# Designing a nanobody against ThiS

This site on the sulfur carrier protein ThiS, from unclassified Candidatus Omnitrophota, poses a mixed chemical problem. Hydrophobic side chains lie among glutamates and exposed backbone, so a binder must cover greasy surface while satisfying the polar groups it buries.

Target: MKLIINGKNKEFSDSSTLHEVIAQCSANAEHVIAEINGNIIKSHQWQATNVADGDTIELVTFVGGG

Starting nanobody: EVQLVESGGGLVQPGGSLTLSCAASGSTISGYALAWYRQAPGKKRELVAGISRSGATLYMDSVKGRFTISRDNAKNSVYLQMNSLRAEDTAVYYCAAQGSPATTEEDPYWGQGTLVTVSS

Here is the predicted structure of the unmutated complex.
Amino acid sequence: MKLIINGKNKEFSDSSTLHEVIAQCSANAEHVIAEINGNIIKSHQWQATNVADGDTIELVTFVGGG
Amino acid sequence: EVQLVESGGGLVQPGGSLTLSCAASGSTISGYALAWYRQAPGKKRELVAGISRSGATLYMDSVKGRFTISRDNAKNSVYLQMNSLRAEDTAVYYCAAQGSPATTEEDPYWGQGTLVTVSS
Repeated sequence: MKLIINGKNKEFSDSSTLHEVIAQCSANAEHVIAEINGNIIKSHQWQATNVADGDTIELVTFVGGG
Repeated sequence: EVQLVESGGGLVQPGGSLTLSCAASGSTISGYALAWYRQAPGKKRELVAGISRSGATLYMDSVKGRFTISRDNAKNSVYLQMNSLRAEDTAVYYCAAQGSPATTEEDPYWGQGTLVTVSS
């Protein structure tokens, strides 16, 4: 399936969860805010949230400390 | 380019409260994700709380339920309300602005820091 992640097209398996998408796109899931189609999805819901073809996903990743 | 100035730090007793403010200039904050970090003596700087452009918030477990991050785009400012303060919260607190969409490769703009000391 094709997803729009941070404004860019990316391809994923047809049965991906939001948790799997974040794991592929971010090095540190503890520092991520995730939205699907403008809806905030809390981290405890990511494994239960299936993504669909054409979904628009915003991932905000805060950098680690120095 | 955005410039950030923190204020509101000081000495407070355990169990007390402080509000930190971060005033931005040079650019509006509406295009940035914003965060507060802190650095205790002898430790690495660590994320405390973050807020997206849309207002979605993230808190590290060590501060969840005690600290609240907020933003006011009209005042070009971001805030950290700190309640139930503990000695381990003693640190220099930094405001940071991160471009949107944020990536792990882009360095934030950092403020100078404001000192919070929690002591009897």

All structures and outcomes here are computational predictions, judged at the interface, rather than measurements. Numbering is sequential along each chain, not by an antibody scheme. Each round mutates the baseline, the best nanobody so far.

## Round 1

Q: Is A35->V/S54->N predicted to be affinity-enhancing, affinity-reducing or affinity-neutral?

A: Affinity-reducing, by prediction. In the baseline, A35 in CDR1 rests against target F62, and S54 in CDR2 hydrogen-bonds to target E35. The variant cannot be placed reliably, so the cause is unclear. The starting design stays.

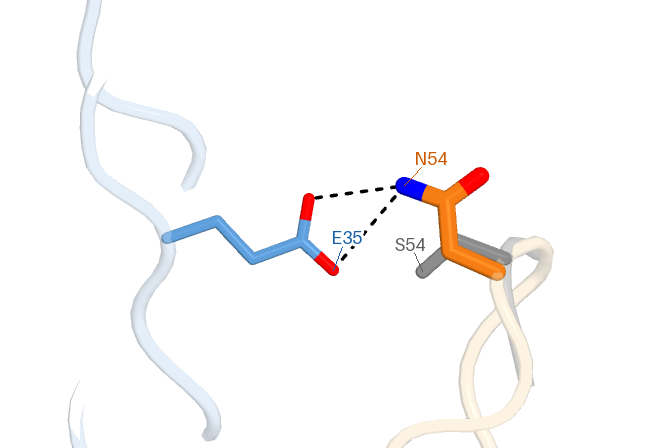
S54->N beside target E35, with the old side chain gray, the new one orange and target residues blue. Dashes in these pictures mark polar contacts in a single prediction; some don't hold up in repeat predictions, and the text doesn't count them.

## Round 2

Q: Would S54->H/T103->I hurt the binder's grip?

A: No, predicted binding holds about steady, and the baseline stays. Histidine keeps the hydrogen bond to target E35 and adds packing there. CDR3 position 103 has no lasting contact before or after. New links from binder S52 and P101 to target E35 and E58, respectively, bring no net benefit.

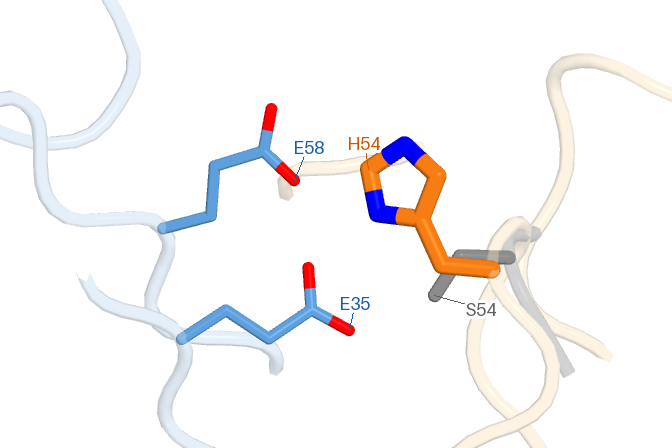
S54->H with target E35 and E58.

## Round 3

Q: How does A56->R/L58->V affect recognition of the target?

A: Predicted recognition suffers greatly. In CDR2, A56 contacts target I40, while L58 spans target H31, I33 and F62. Arginine may crowd the interface and valine may fall short, but there is no trustworthy pose to check.

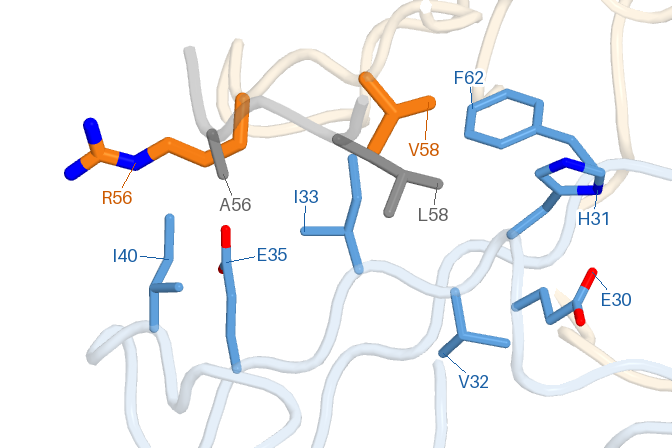
A56->R/L58->V with target H31, I33, I40 and F62.

## Round 4

Q: Does L34->I/G50->R enhance, reduce or preserve predicted affinity?

A: It sharply reduces predicted affinity, leaving the pose uncertain. Binder L34 in CDR1 grazes target F62, and G50 in CDR2 skims target I33 and F62. A long, charged arginine plausibly fits poorly beside this hydrophobic patch, though its effect is not isolated.

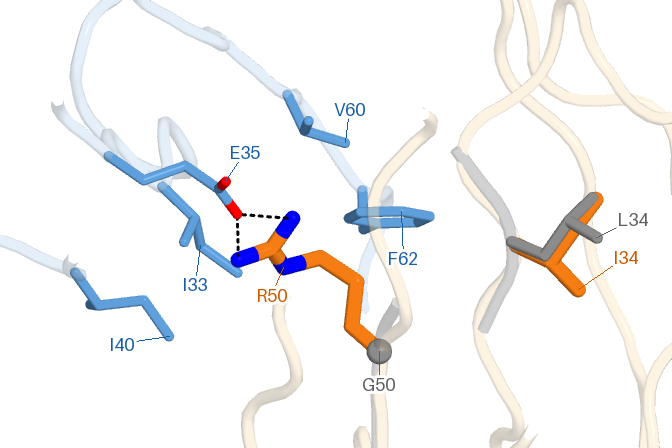
L34->I/G50->R near target I33 and F62, with the old binder laid onto the new pose.

## Round 5

Q: Would I29->F/G99->S loosen the binder's hold?

A: No, binding is expected to stay much the same. Neither position 29 in CDR1 nor 99 in CDR3 consistently touches the target, before or after. The pair is not adopted.

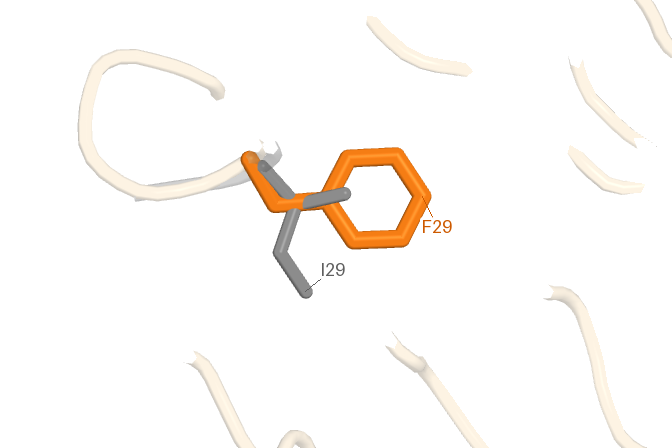
I29->F, with no target residue close enough to draw.

## Round 6

Q: What does L34->M/A56->G/S100->Y do to recognition?

A: Predicted recognition improves, and this becomes the baseline. In CDR3, S100 has no steady partner, whereas Y100 lies against target E58 and V60. Binder M34 still grazes target F62, and G56 trades packing on target I40 for light contact with I33 and I40. Binder S52 gains a hydrogen bond to target E35, and binder A102 meets target V60. Tyrosine's broad ring may help by covering the strand, but the three mutations arrive together.

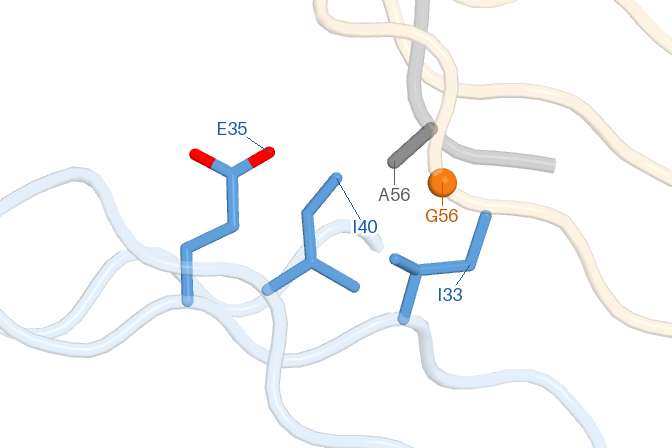
A56->G with target I33, E35 and I40.

## Round 7

Q: How would you categorise the predicted affinity effect of Y100->L/A102->P?

A: It is computed to be affinity-reducing. Leucine loses tyrosine's contacts with target E58 and V60. Proline still touches target V60, but A102's backbone hydrogen bond to target T61 disappears, perhaps because proline has no amide hydrogen to donate.

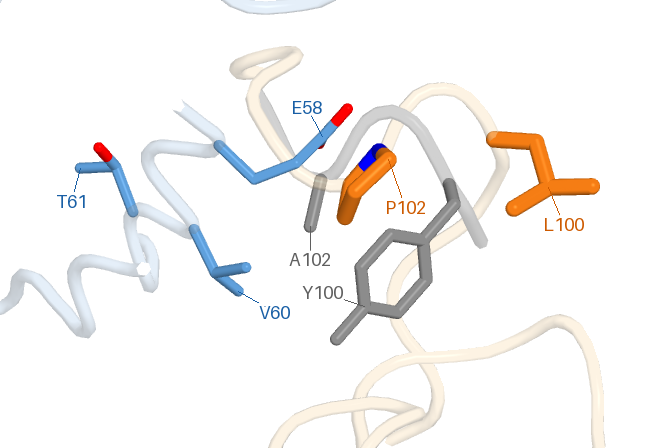
Y100->L/A102->P with target E58, V60 and T61.

## Round 8

Q: Would M34->G/S54->F hurt the binder's grip?

A: Yes, it weakens predicted binding. Phenylalanine leans on target E35 but cannot replace serine's hydrogen bond. Position 34 still skims target F62, although glycine might loosen the nanobody's fold. Binder Q98 also loses its hydrogen bond to the target V63 backbone.

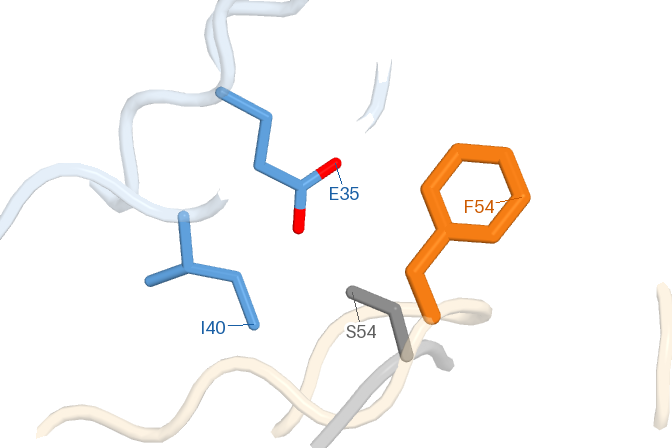
S54->F with target E35 and I40.

## Round 9

Q: How well does the G56->Y/A102->S variant recognise the target?

A: Modelled recognition is far poorer. Tyrosine turns light contact with target I33 and I40 into packing, and binder R53 gains a salt bridge to target E58. However, binder position 102 loses its hydrogen bond to target T61, as do S52 to target E35 and Q98 to target V63. The added bulk may shift these polar partners out of alignment.

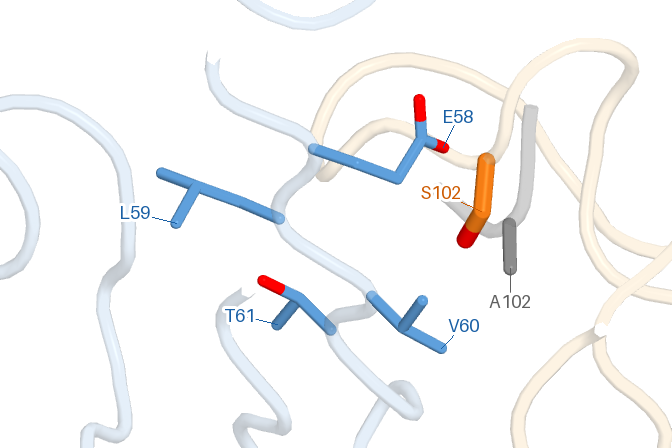
A102->S with target V60 and T61.

## Round 10

Q: Is G99->S/P101->E expected to enhance affinity, reduce it or leave it alone?

A: It enhances predicted affinity and becomes the baseline. In CDR3, position 99 remains without a steady contact, while 101 gives up packing on target N6 and only brushes target K8.

Elsewhere, binder R53 forms a salt bridge with target E58, A33 reaches target V60, and Y100 reaches target N6. Binder K44 and R45 release target G66, and S52 loses its bond to target E35. The benefit therefore seems indirect, perhaps from a reshaped loop.

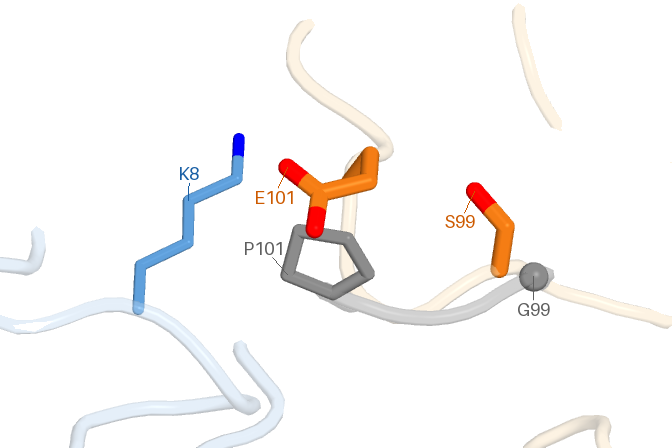
G99->S/P101->E near target K8, with the old binder laid onto the new pose.

## Round 11

Q: Would R53->G/L58->N/Y100->F weaken the binder's hold?

A: Yes, predicted binding falls steeply, and no dependable pose emerges. Glycine cannot keep the salt bridge to target E58. Polar asparagine replaces the leucine covering target H31, I33 and F62, and the ring beside target N6, L59 and V60 loses its hydroxyl. Any of these could contribute.

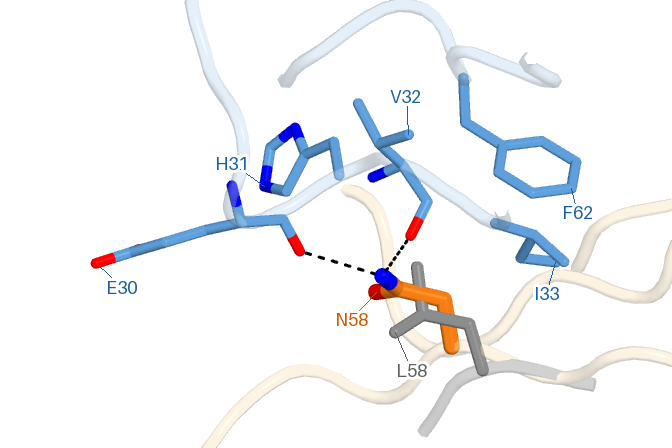
L58->N with target H31, I33 and F62.

## Round 12

Q: What happens to recognition with S52->I/R53->G?

A: Predicted recognition suffers. In CDR2, isoleucine extends serine's contact with target I33 to V60 and F62, but glycine gives up the salt bridge to target E58. Binder A33 and Y100 also lose packing. The extra hydrophobic coverage and new framework contacts with target G65 apparently do not compensate.

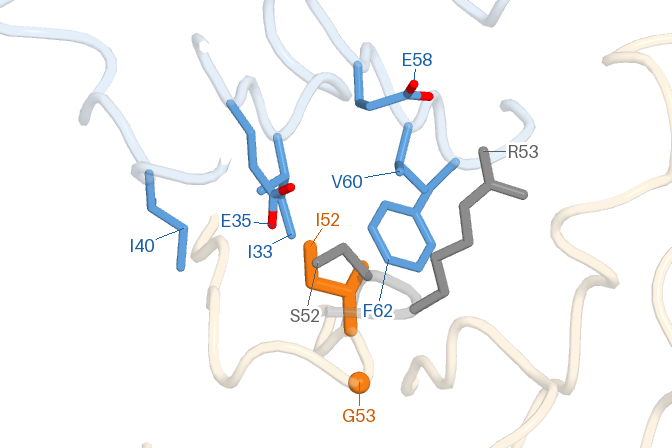
S52->I/R53->G with target I33, E58, V60 and F62.

## Round 13

Q: Is T57->L/L58->S modelled as affinity-enhancing, affinity-reducing or affinity-neutral?

A: Strongly affinity-reducing, in the model. Serine retains contact with target I33 but loses H31 and F62, and binder M60 also leaves target H31. Position 57 in CDR2 only skims the target either way, so uncovering leucine's patch is the likelier cause.

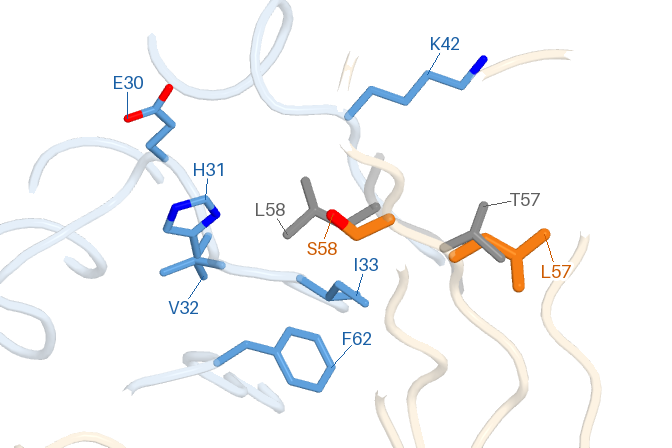
T57->L/L58->S with target H31, I33, K42 and F62.

## Round 14

Q: Would R53->K/Q98->P hurt the binder's grip?

A: Yes, predicted binding weakens greatly. Lysine keeps the charge but not the salt bridge to target E58, perhaps lacking arginine's reach. In CDR3, proline still contacts target F62 but loses glutamine's hydrogen bonds to the target backbone at T61 and V63. Packing by binder A33 and Y100 also recedes.

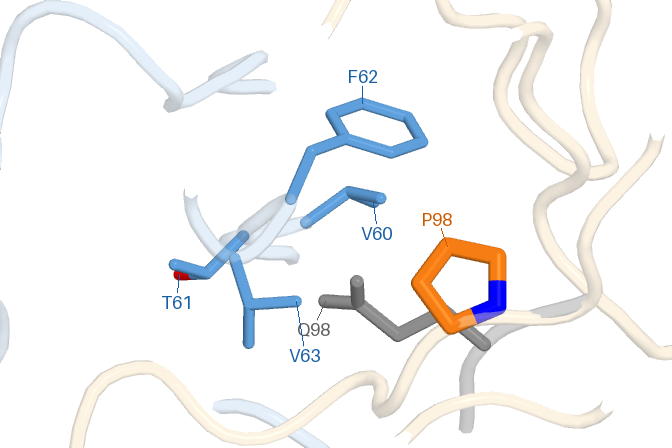
Q98->P with target T61, F62 and V63.

## Round 15

Q: How does recognition respond to T57->N/Y100->F?

A: Predicted recognition suffers badly. Position 57 remains marginal. Tyrosine sits against target N6, L59 and V60, whereas phenylalanine only brushes the latter two, and binder A33 leaves target V60. The hydroxyl may help seat the ring, though T57->N could also contribute.

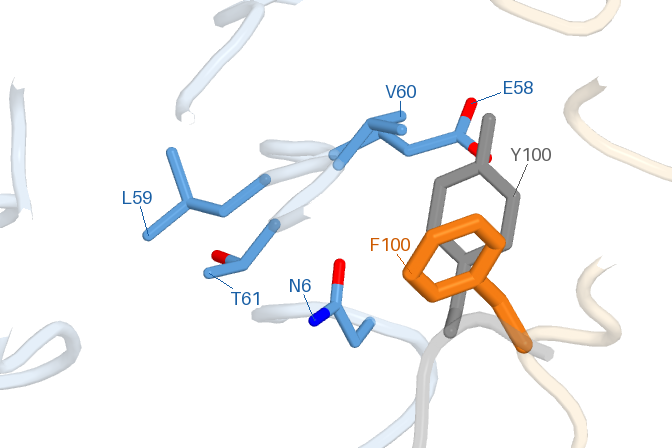
Y100->F with target N6, L59 and V60.

## Round 16

Q: Does G56->A/T104->S raise, lower or preserve predicted affinity?

A: It roughly preserves predicted affinity, so the baseline stays. Alanine's methyl restores packing against target I40, binder S52 regains its bond to target E35, and CDR3 position 104 grazes target V63 either way. Both small residues seem acceptable at binder position 56.

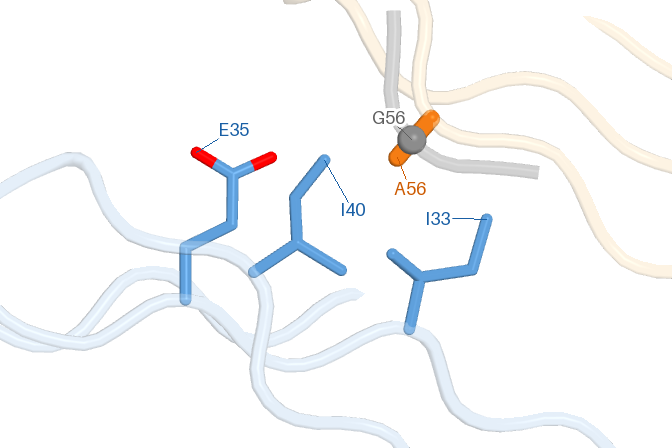
G56->A with target I33, E35 and I40.

## Round 17

Q: Would L58->F/Y100->V/T104->M loosen the binder's hold?

A: Yes, binding is expected to weaken greatly. Phenylalanine keeps target H31 and I33 but misses F62, suggesting that shape matters as well as hydrophobicity. Valine only skims the surface that tyrosine covers, and position 104 trades a faint contact with target V63 for one with target C25. Binder Q98 loses its bond to target V63.

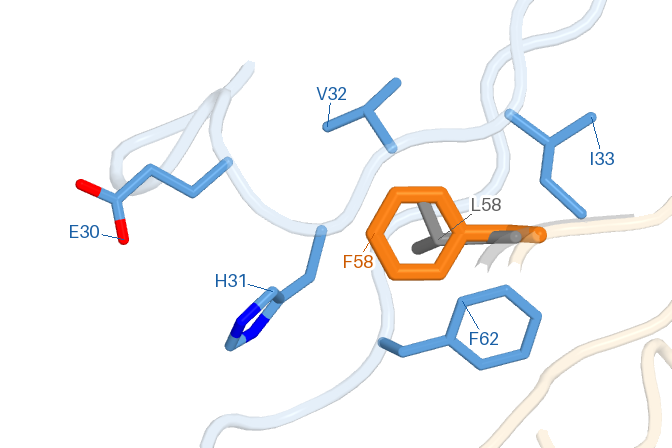
L58->F with target H31, I33 and F62.

## What this target wants

The best design comes from round 10 and carries L34->M/A56->G/G99->S/S100->Y/P101->E. It is predicted to be far better than the start, with moderate confidence in its interface.

Final nanobody: EVQLVESGGGLVQPGGSLTLSCAASGSTISGYAMAWYRQAPGKKRELVAGISRSGGTLYMDSVKGRFTISRDNAKNSVYLQMNSLRAEDTAVYYCAAQSYEATTEEDPYWGQGTLVTVSS

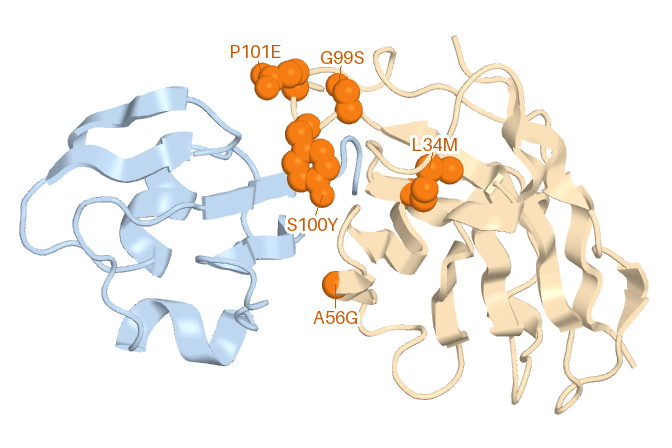
The final complex, with the target pale blue, the binder pale orange and side chains that differ from the start as orange spheres.

The predictions favor close-fitting hydrophobic cover for target H31, I33 and F62, supplied by binder L58 with A33, A35, L47 and M60. They also favor tyrosine at binder position 100, against target N6, L59 and V60. Polar anchors surround this packing: binder R53 pairs with target E58, serine or histidine at 54 hydrogen-bonds to target E35, and binder Y37 and Q98 engage the target backbone.

Because mutations arrive in groups, individual preferences remain inferences. The predictions favor keeping binder positions 50 and 56 small, and they argue against replacing R53, L58, Q98 or Y100, or trading polar anchors for extra hydrophobic contact.